Mutations in a minibinder against an iron-sulfur cluster assembly protein

The target is an iron-sulfur cluster assembly protein from Haptolina ericina, or possibly one domain of it.

Target sequence: MMMTRTLATRSVGFSRTALACARRGYHERIVDHYEAPRNVGSMDKKDPTVGTGLVGAPACGDVMKLQMKFGPDGRVEEAVFKTFGCGSAIASSSYTTEWVKGKTMEECATIENKDIAAHLKLPPVKLHCSMLAEDAVKAAIKDYKHKQTQLAEASGSSS

Starting binder sequence: DPDLGISDEEFVKIFIAYFNNDEDGSFFKFLKNNPELAELMNSKFVSYFEEGADEREIALMFMRDLKKENPKLFAKFYEKIIEYYKERQ

Folding the sequences together gives this model.
């Protein structure tokens, strides 16, 4: 596959560029999610049905924002992300937003970095990227739960 | 420490390329060996990101803030980025 090496040399700007070296040595699942990321975007963090997880990785400087909108049935209707990081961090975010769709909060809470890393075939030096994605989901769930508690208290259960 | 007269824009592009494409983990290892820099980078990146800065703006703001606020850490950061650049010439 001679074409895989030439893709690594043509990074330009911030849009969909792979940055020339990002693809080198990565599994095709990482490349797919990196070059065609799913669910890039933002939701209103004040929306009480949206859980927002904003996490950073001190060891590498990656920053991930993951947001999940829960429907009336308690399942994730929509998930979006924005990530500042390496290709592995972007791929982890992208895959994770697809994985959480349709799941309950309890199912989302079972997410583990090892499952993300195994699916994407993350190289050993990039395993921290799947940990960041796990942390982002759990932070989003925590944020959603907090908002639901605040709404219950604010609606004046006058006990 | 050879300063090649690289503009802020050129430096930022080199840093972003290194940060995004750290295949061998050498930047990750550098940060691991420099925990004060790593912690400052994380806190600044999270702050800039939350303010809505894009990738270029985050890198530029960090470079400028680090240079102004902690020249010794900046020199270390700069040297590492230039080392990466030279290795790819």
């Amino acid at each position: 596959m001679m074409m895989t090496r030439t893709l690594a040399t043509r990074s330009v700007g911030f849009s969909r560029t792979a940055l020339a070296c990002a693809r080198r040595g990565y599994h095709e699942r990482i490349v797919d999610h990196y070059e065609a990321p799913r669910n890039v975007g933002s939701m209103d963090k004040k929306d009480p049905t949206v859980g927002t997880g904003l996490v950073g990785a001190p060891a590498c400087g990656d920053v991930m924002k993951l947001q999940m909108k829960f429907g009336p049935d308690g399942r994730v209707e929509e998930a979006v992300f924005k990530t500042f990081g390496c290709g592995s961090a972007i791929a982890s975010s992208s895959y994770t937003t697809e994985w959480v769709k349709g799941k309950t909060m309890e199912e989302c809470a079972t997410i583990e970095n090892k499952d993300i890393a195994a699916h994407l075939k993350l190289p050993p030096v990039k395993l921290h990227c799947s940990m960041l994605a796990e942390d982002a989901v759990k932070a989003a769930i925590k944020d959603y739960k907090h908002k639901q508690t605040q709404l219950a208290e604010a609606s004046g259960s006058s006990s | 420490d050879p300063d090649l007269g690289i503009s802020d824009e050129e430096f930022v592009k080199i840093f972003i390329a290194y940060f995004n494409n750290d295949e061998d983990g050498s930047f990750f290892k550098f940060l691991k060996n420099n925990p004060e820099l790593a912690e400052l980078m994380n806190s600044k990146f999270v702050s800039y990101f939350e303010e809505g800065a894009d990738e270029r703006e985050i890198a530029l703001m960090f470079m400028r803030d680090l240079k102004k606020e902690n020249p010794k850490l900046f020199a270390k950061f700069y040297e590492k980025i230039i080392e990466y650049y030279k290795e790819r010439q």

All structures and binding outcomes described here are computed predictions, with no measured affinities behind them.

Design 1 introduces F45Y and R56Y into the starting binder, which serves as the first reference, and is predicted to bind worse. In the reference, F45 in the binder's third helix lies against target G61, V63 and F84, while R56 in the fourth helix has no lasting contact. The variant cannot be placed reliably on the target. A tyrosine hydroxyl may be costly to bury in this nonpolar patch, but the effects of the two mutations cannot be separated.

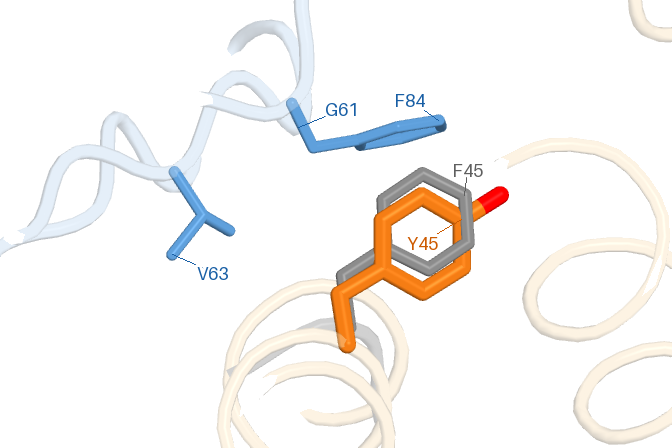
F45Y beside target G61, V63 and F84, with the old side chain in gray, the new one in orange and target residues in blue. Only one of the repeated predictions is pictured each time, with dashes for its possible hydrogen bonds; only those that persist from model to model count as bonds in the text.

Design 2 combines N42W with R56K, and the modelled interaction gets weaker. Binder N42, in the third helix, rests against target G56 and P58 and hydrogen-bonds to the backbone of A57. Tryptophan is much bulkier and may not fit so close to the target's main chain, although the variant's placement is too uncertain to show this.

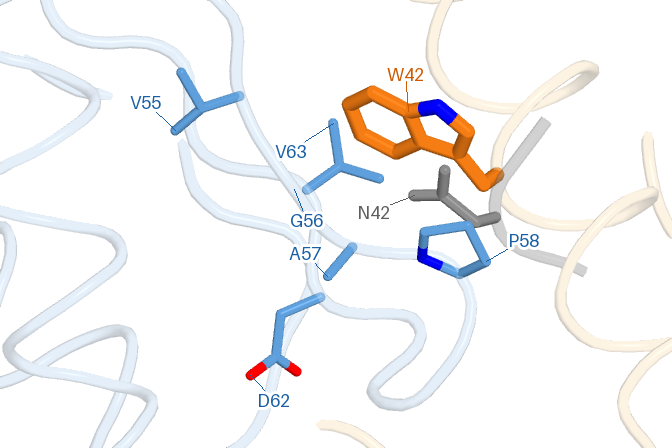
N42W with target V55 to P58, D62 and V63.

Design 3 carries R56K alone and leaves predicted binding about the same. Neither arginine nor lysine holds a contact with the target here, and the positive charge is preserved. This points to N42W as the likely source of the loss in design 2.

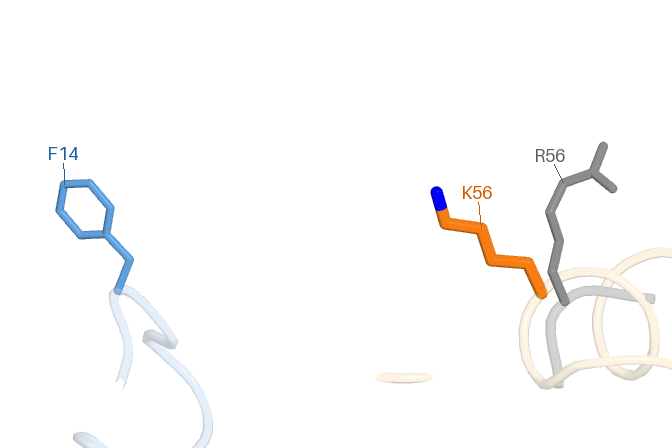
R56K shown with target F14.

In design 4, I58L makes no appreciable difference to the calculation. Both side chains reach from the binder's fourth helix to target F84, which seems to accept either branching pattern.

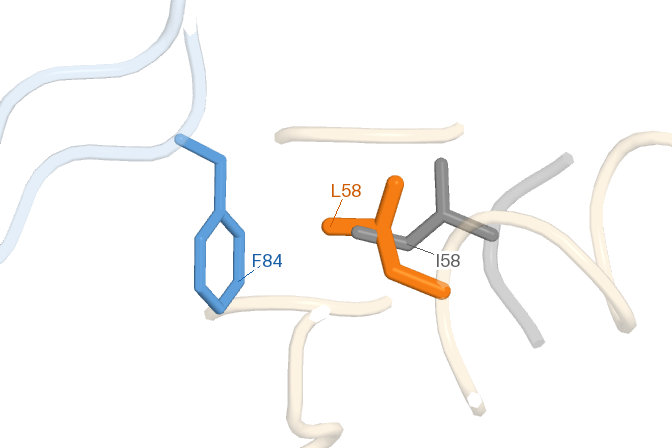
I58L next to target F84.

Design 5, with E55S, is also predicted to bind much like the reference. Serine touches target F84 as the binder's glutamate did, so neither length nor charge appears essential at this fourth-helix position.

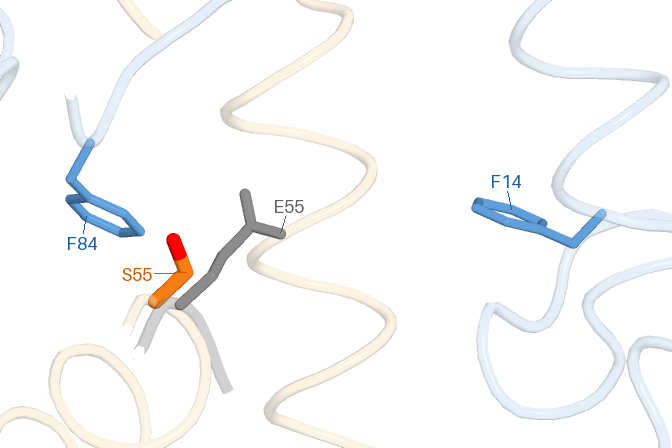
E55S with target F14 and F84.

Design 6 pairs N42D with F45Y and gives a large predicted loss. No dependable binding arrangement emerges. Aspartate lacks the amide NH2 with which binder N42 can donate a hydrogen bond to the target's A57 backbone, and tyrosine again brings a hydroxyl toward V63 and F84 of the target. Both designs containing F45Y are disfavored, but neither isolates it. The starting binder remains the reference.

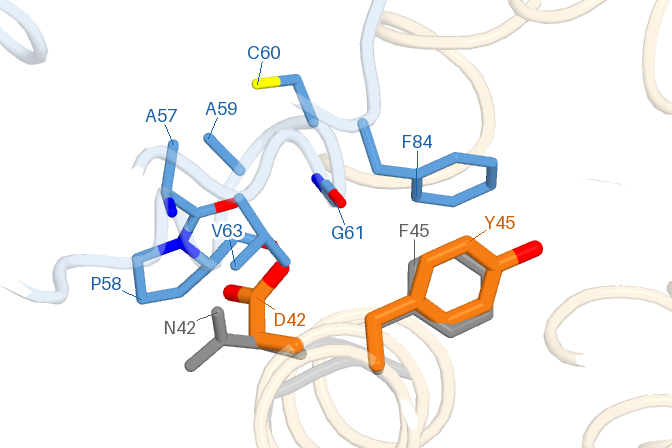
N42D and F45Y, with the variant laid onto the reference's pose, near target A57 to G61, V63 and F84.

Design 7 makes the mutation F49L, which is predicted to boost binding. From the binder's third helix, F49 spans target L54, V63, K65, K82, T83 and F84. Leucine keeps L54, V63 and K65 and adds M64, but gives up K82 to F84. Meanwhile, F15 and I16 in the binder's first helix come into contact with target F84, and binder N20 gains a hydrogen bond to the backbone of target G85. The smaller side chain may let the first helix settle closer. Design 7 becomes the reference.

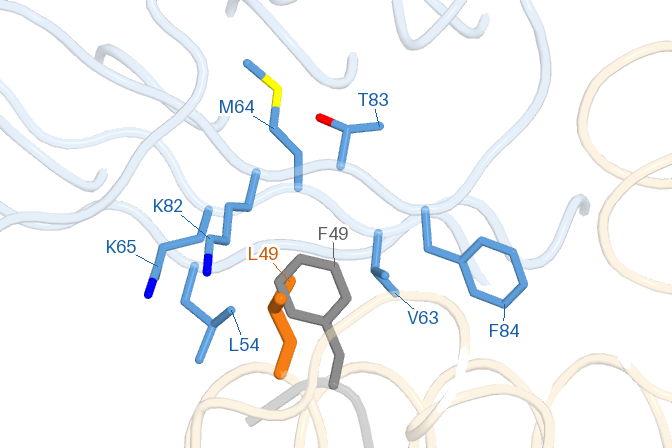
F49L among target L54, V63 to K65 and K82 to F84.

Design 8 adds E23V and is favored by the calculation. In the reference, this binder loop residue touches target Y26 without forming a salt bridge. Valine contacts both G25 and Y26, and binder N20 acquires a hydrogen bond to target Y34. A compact nonpolar group plausibly suits this surface better than an unpaired carboxylate. The new reference carries F49L and E23V.

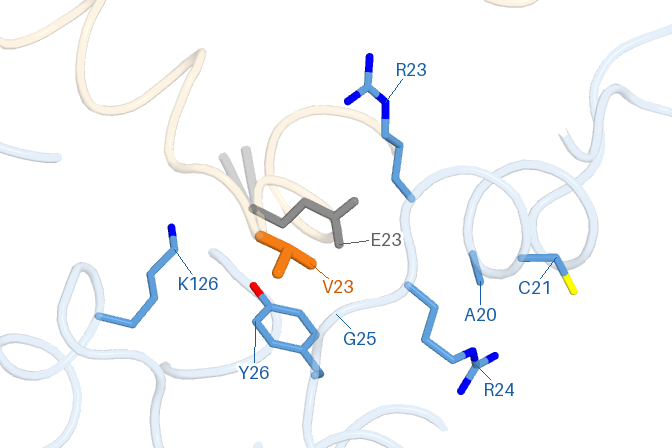
E23V with target A20, C21, R23 to Y26 and K126.

With A38L in design 9, the modelled interaction weakens. Binder A38, in the third helix, only grazes target P58 and A59, whereas leucine presses against A59 and C60. Binder N42 gains a hydrogen bond to the backbone of target P58 but leaves G56. The binder also loses the salt bridge from its D22 to target K126 and the contact from its L31 to target C60. Added bulk against this target loop seems to displace more useful interactions, and A38 is retained.

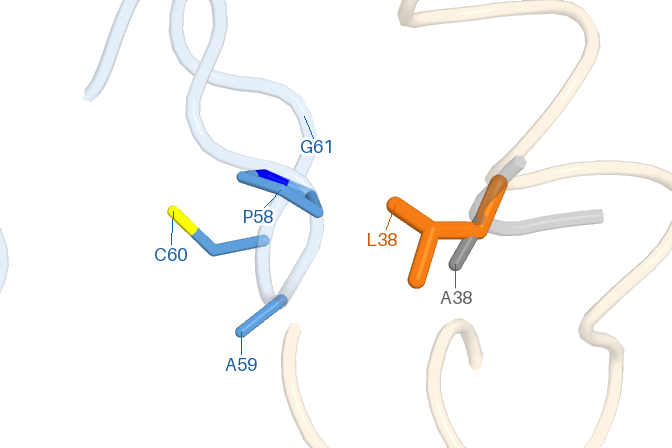
A38L beside target P58 to G61.

Design 10 tests V46L, with essentially no change in predicted binding. Valine in the binder's third helix touches target L54, and leucine extends to V55 and V63 as well. The contacts do not explain why this wider reach brings no benefit. Design 8 stays the reference.

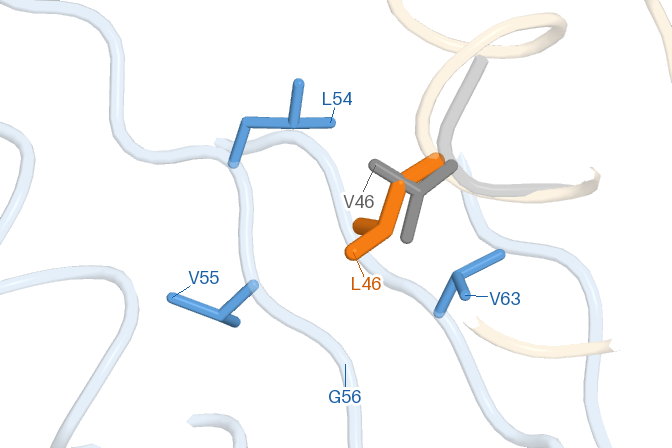
V46L with target L54, V55, G56 and V63.

In design 11, L31Y is predicted to diminish binding. Leucine in the binder's second helix touches target C60. Tyrosine lies along P58, C60 and G61 and hydrogen-bonds to the backbones of P58 and G61, while the backbone of binder G52 bonds to target K82. However, binder D22 loses its salt bridge to target K126, and binder F28 and N42 part from target V125 and G56, respectively. As in design 9, a larger residue at this loop appears to disturb its neighbors, and the mutation is dropped.

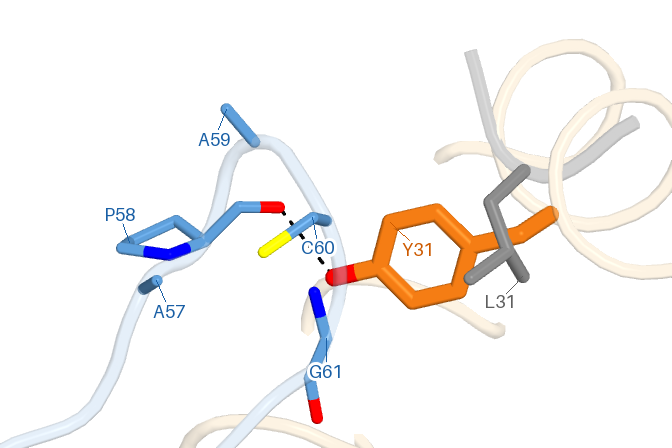
L31Y against target A57 to G61.

Design 12 introduces F28Q and yields a predicted gain. The phenylalanine, also in the binder's second helix, contacts target A59, C60, V125 and H128. Glutamine keeps only the C60 contact among these and forms a hydrogen bond to the V125 backbone. A slimmer, polar side chain may fit better between the target's C60 and V125 loops. F28Q joins the reference.

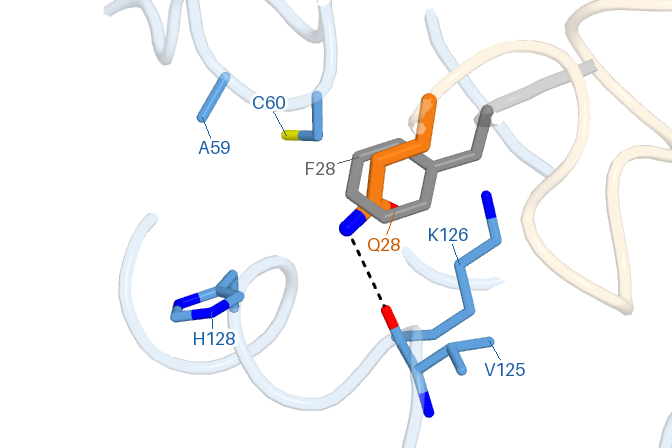
F28Q with target A59, C60, V125, K126 and H128.

Design 13, carrying N20D and Q28K, is strongly disfavored by the calculation. Binder N20 lies against target Y34 and hydrogen-bonds to it and to the backbones of G85 and G87. Aspartate retains only the main-chain bond to G87. Lysine at binder position 28 preserves the interactions with target C60 and V125 and adds a hydrogen bond to H128. The lost contacts suggest N20D as the cause, but the new positive charge at position 28 could also contribute. Neither mutation is kept.

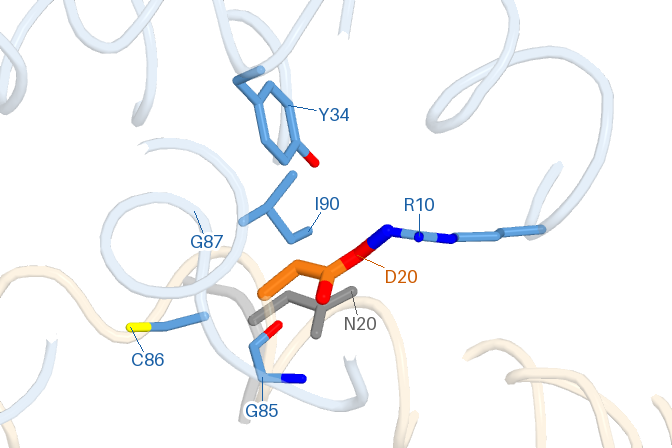
N20D with target R10, Y34, G85 to G87 and I90.

For R88K in design 14, the prediction is about level with the reference. Neither side chain, in the binder's fifth helix, engages the target consistently, so design 12 remains the reference.

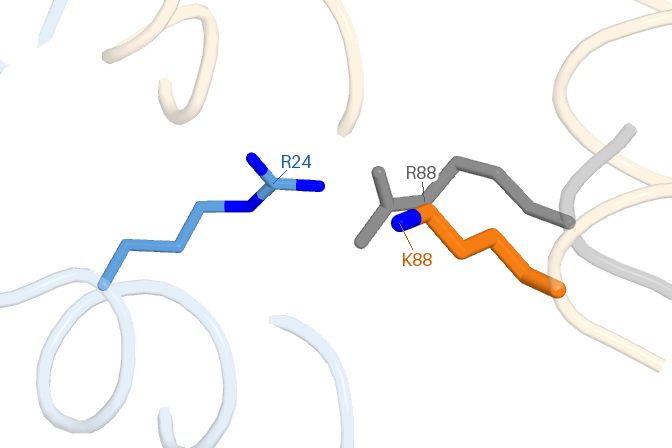
R88K shown with target R24.

Design 15 combines F45M with V46L and is predicted to bind better. Methionine contacts target V63 and F84 as phenylalanine did, and leucine adds target V55 to the L54 and V63 that valine touches in this reference. Binder N21, K32 and G52 gain interactions with target A22, A59 and K82, respectively, while binder N42 loses its hydrogen bond to the backbone of target A57. Since V46L was neutral in design 10, the gain probably involves the flexible methionine, either alone or by accommodating its larger neighbor. Both mutations are kept.

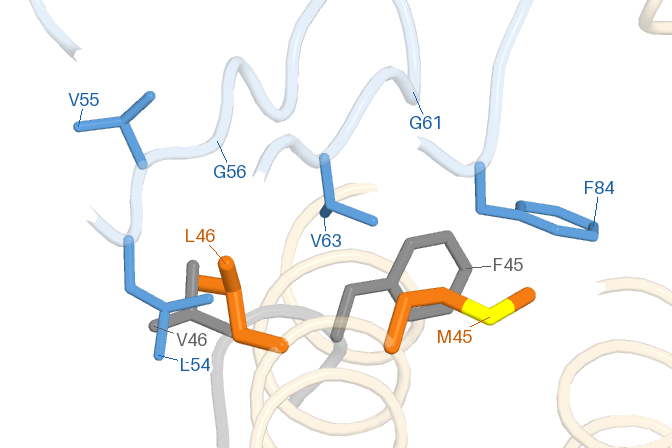
F45M and V46L with target L54 to G56, G61, V63 and F84.

Design 15 is the best overall. It carries E23V, F28Q, F45M, V46L and F49L, has a confidently modelled interface and is predicted to bind far better than the starting binder.

Final binder sequence: DPDLGISDEEFVKIFIAYFNNDVDGSFQKFLKNNPELAELMNSKMLSYLEEGADEREIALMFMRDLKKENPKLFAKFYEKIIEYYKERQ

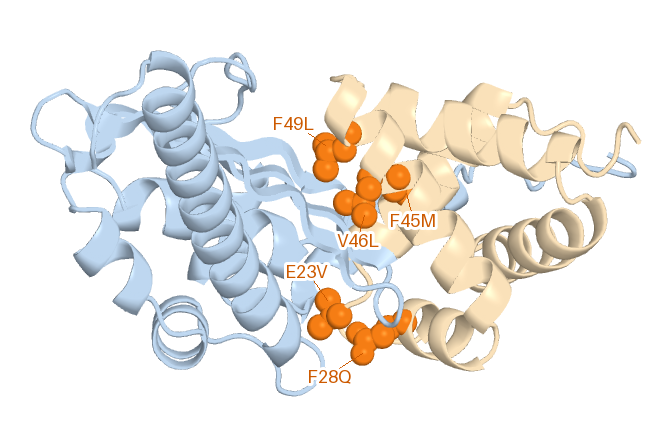
The final complex, with the target in pale blue, the binder in pale orange and side chains that differ from the start as orange spheres.

The predictions favor nonpolar coverage of target L54, V63 and F84. Leucine at binder position 49 and methionine at 45, the latter tested together with leucine at 46, are preferred over the original phenylalanines. Binder F15, F19 and I58 surround target F84, with leucine an equal substitute at 58. Around this core, the calculation favors valine at binder position 23 against target G25 and Y26, and glutamine at 28 beside target C60. It also supports keeping binder N20 for its hydrogen bonds to target Y34, G85 and G87, and binder D22 and E50 for their salt bridges to target K126 and K45.

The clearest thing to avoid is added bulk against target P58 to G61, whether from binder position 31, 38 or probably 42, even when it creates local contacts. Aspartate at binder position 20 or 42, lysine at 28 and tyrosine at 45 appear only in disfavored combinations and merit caution. The substitutions tested singly at binder positions 55, 56 and 88 offer no predicted advantage.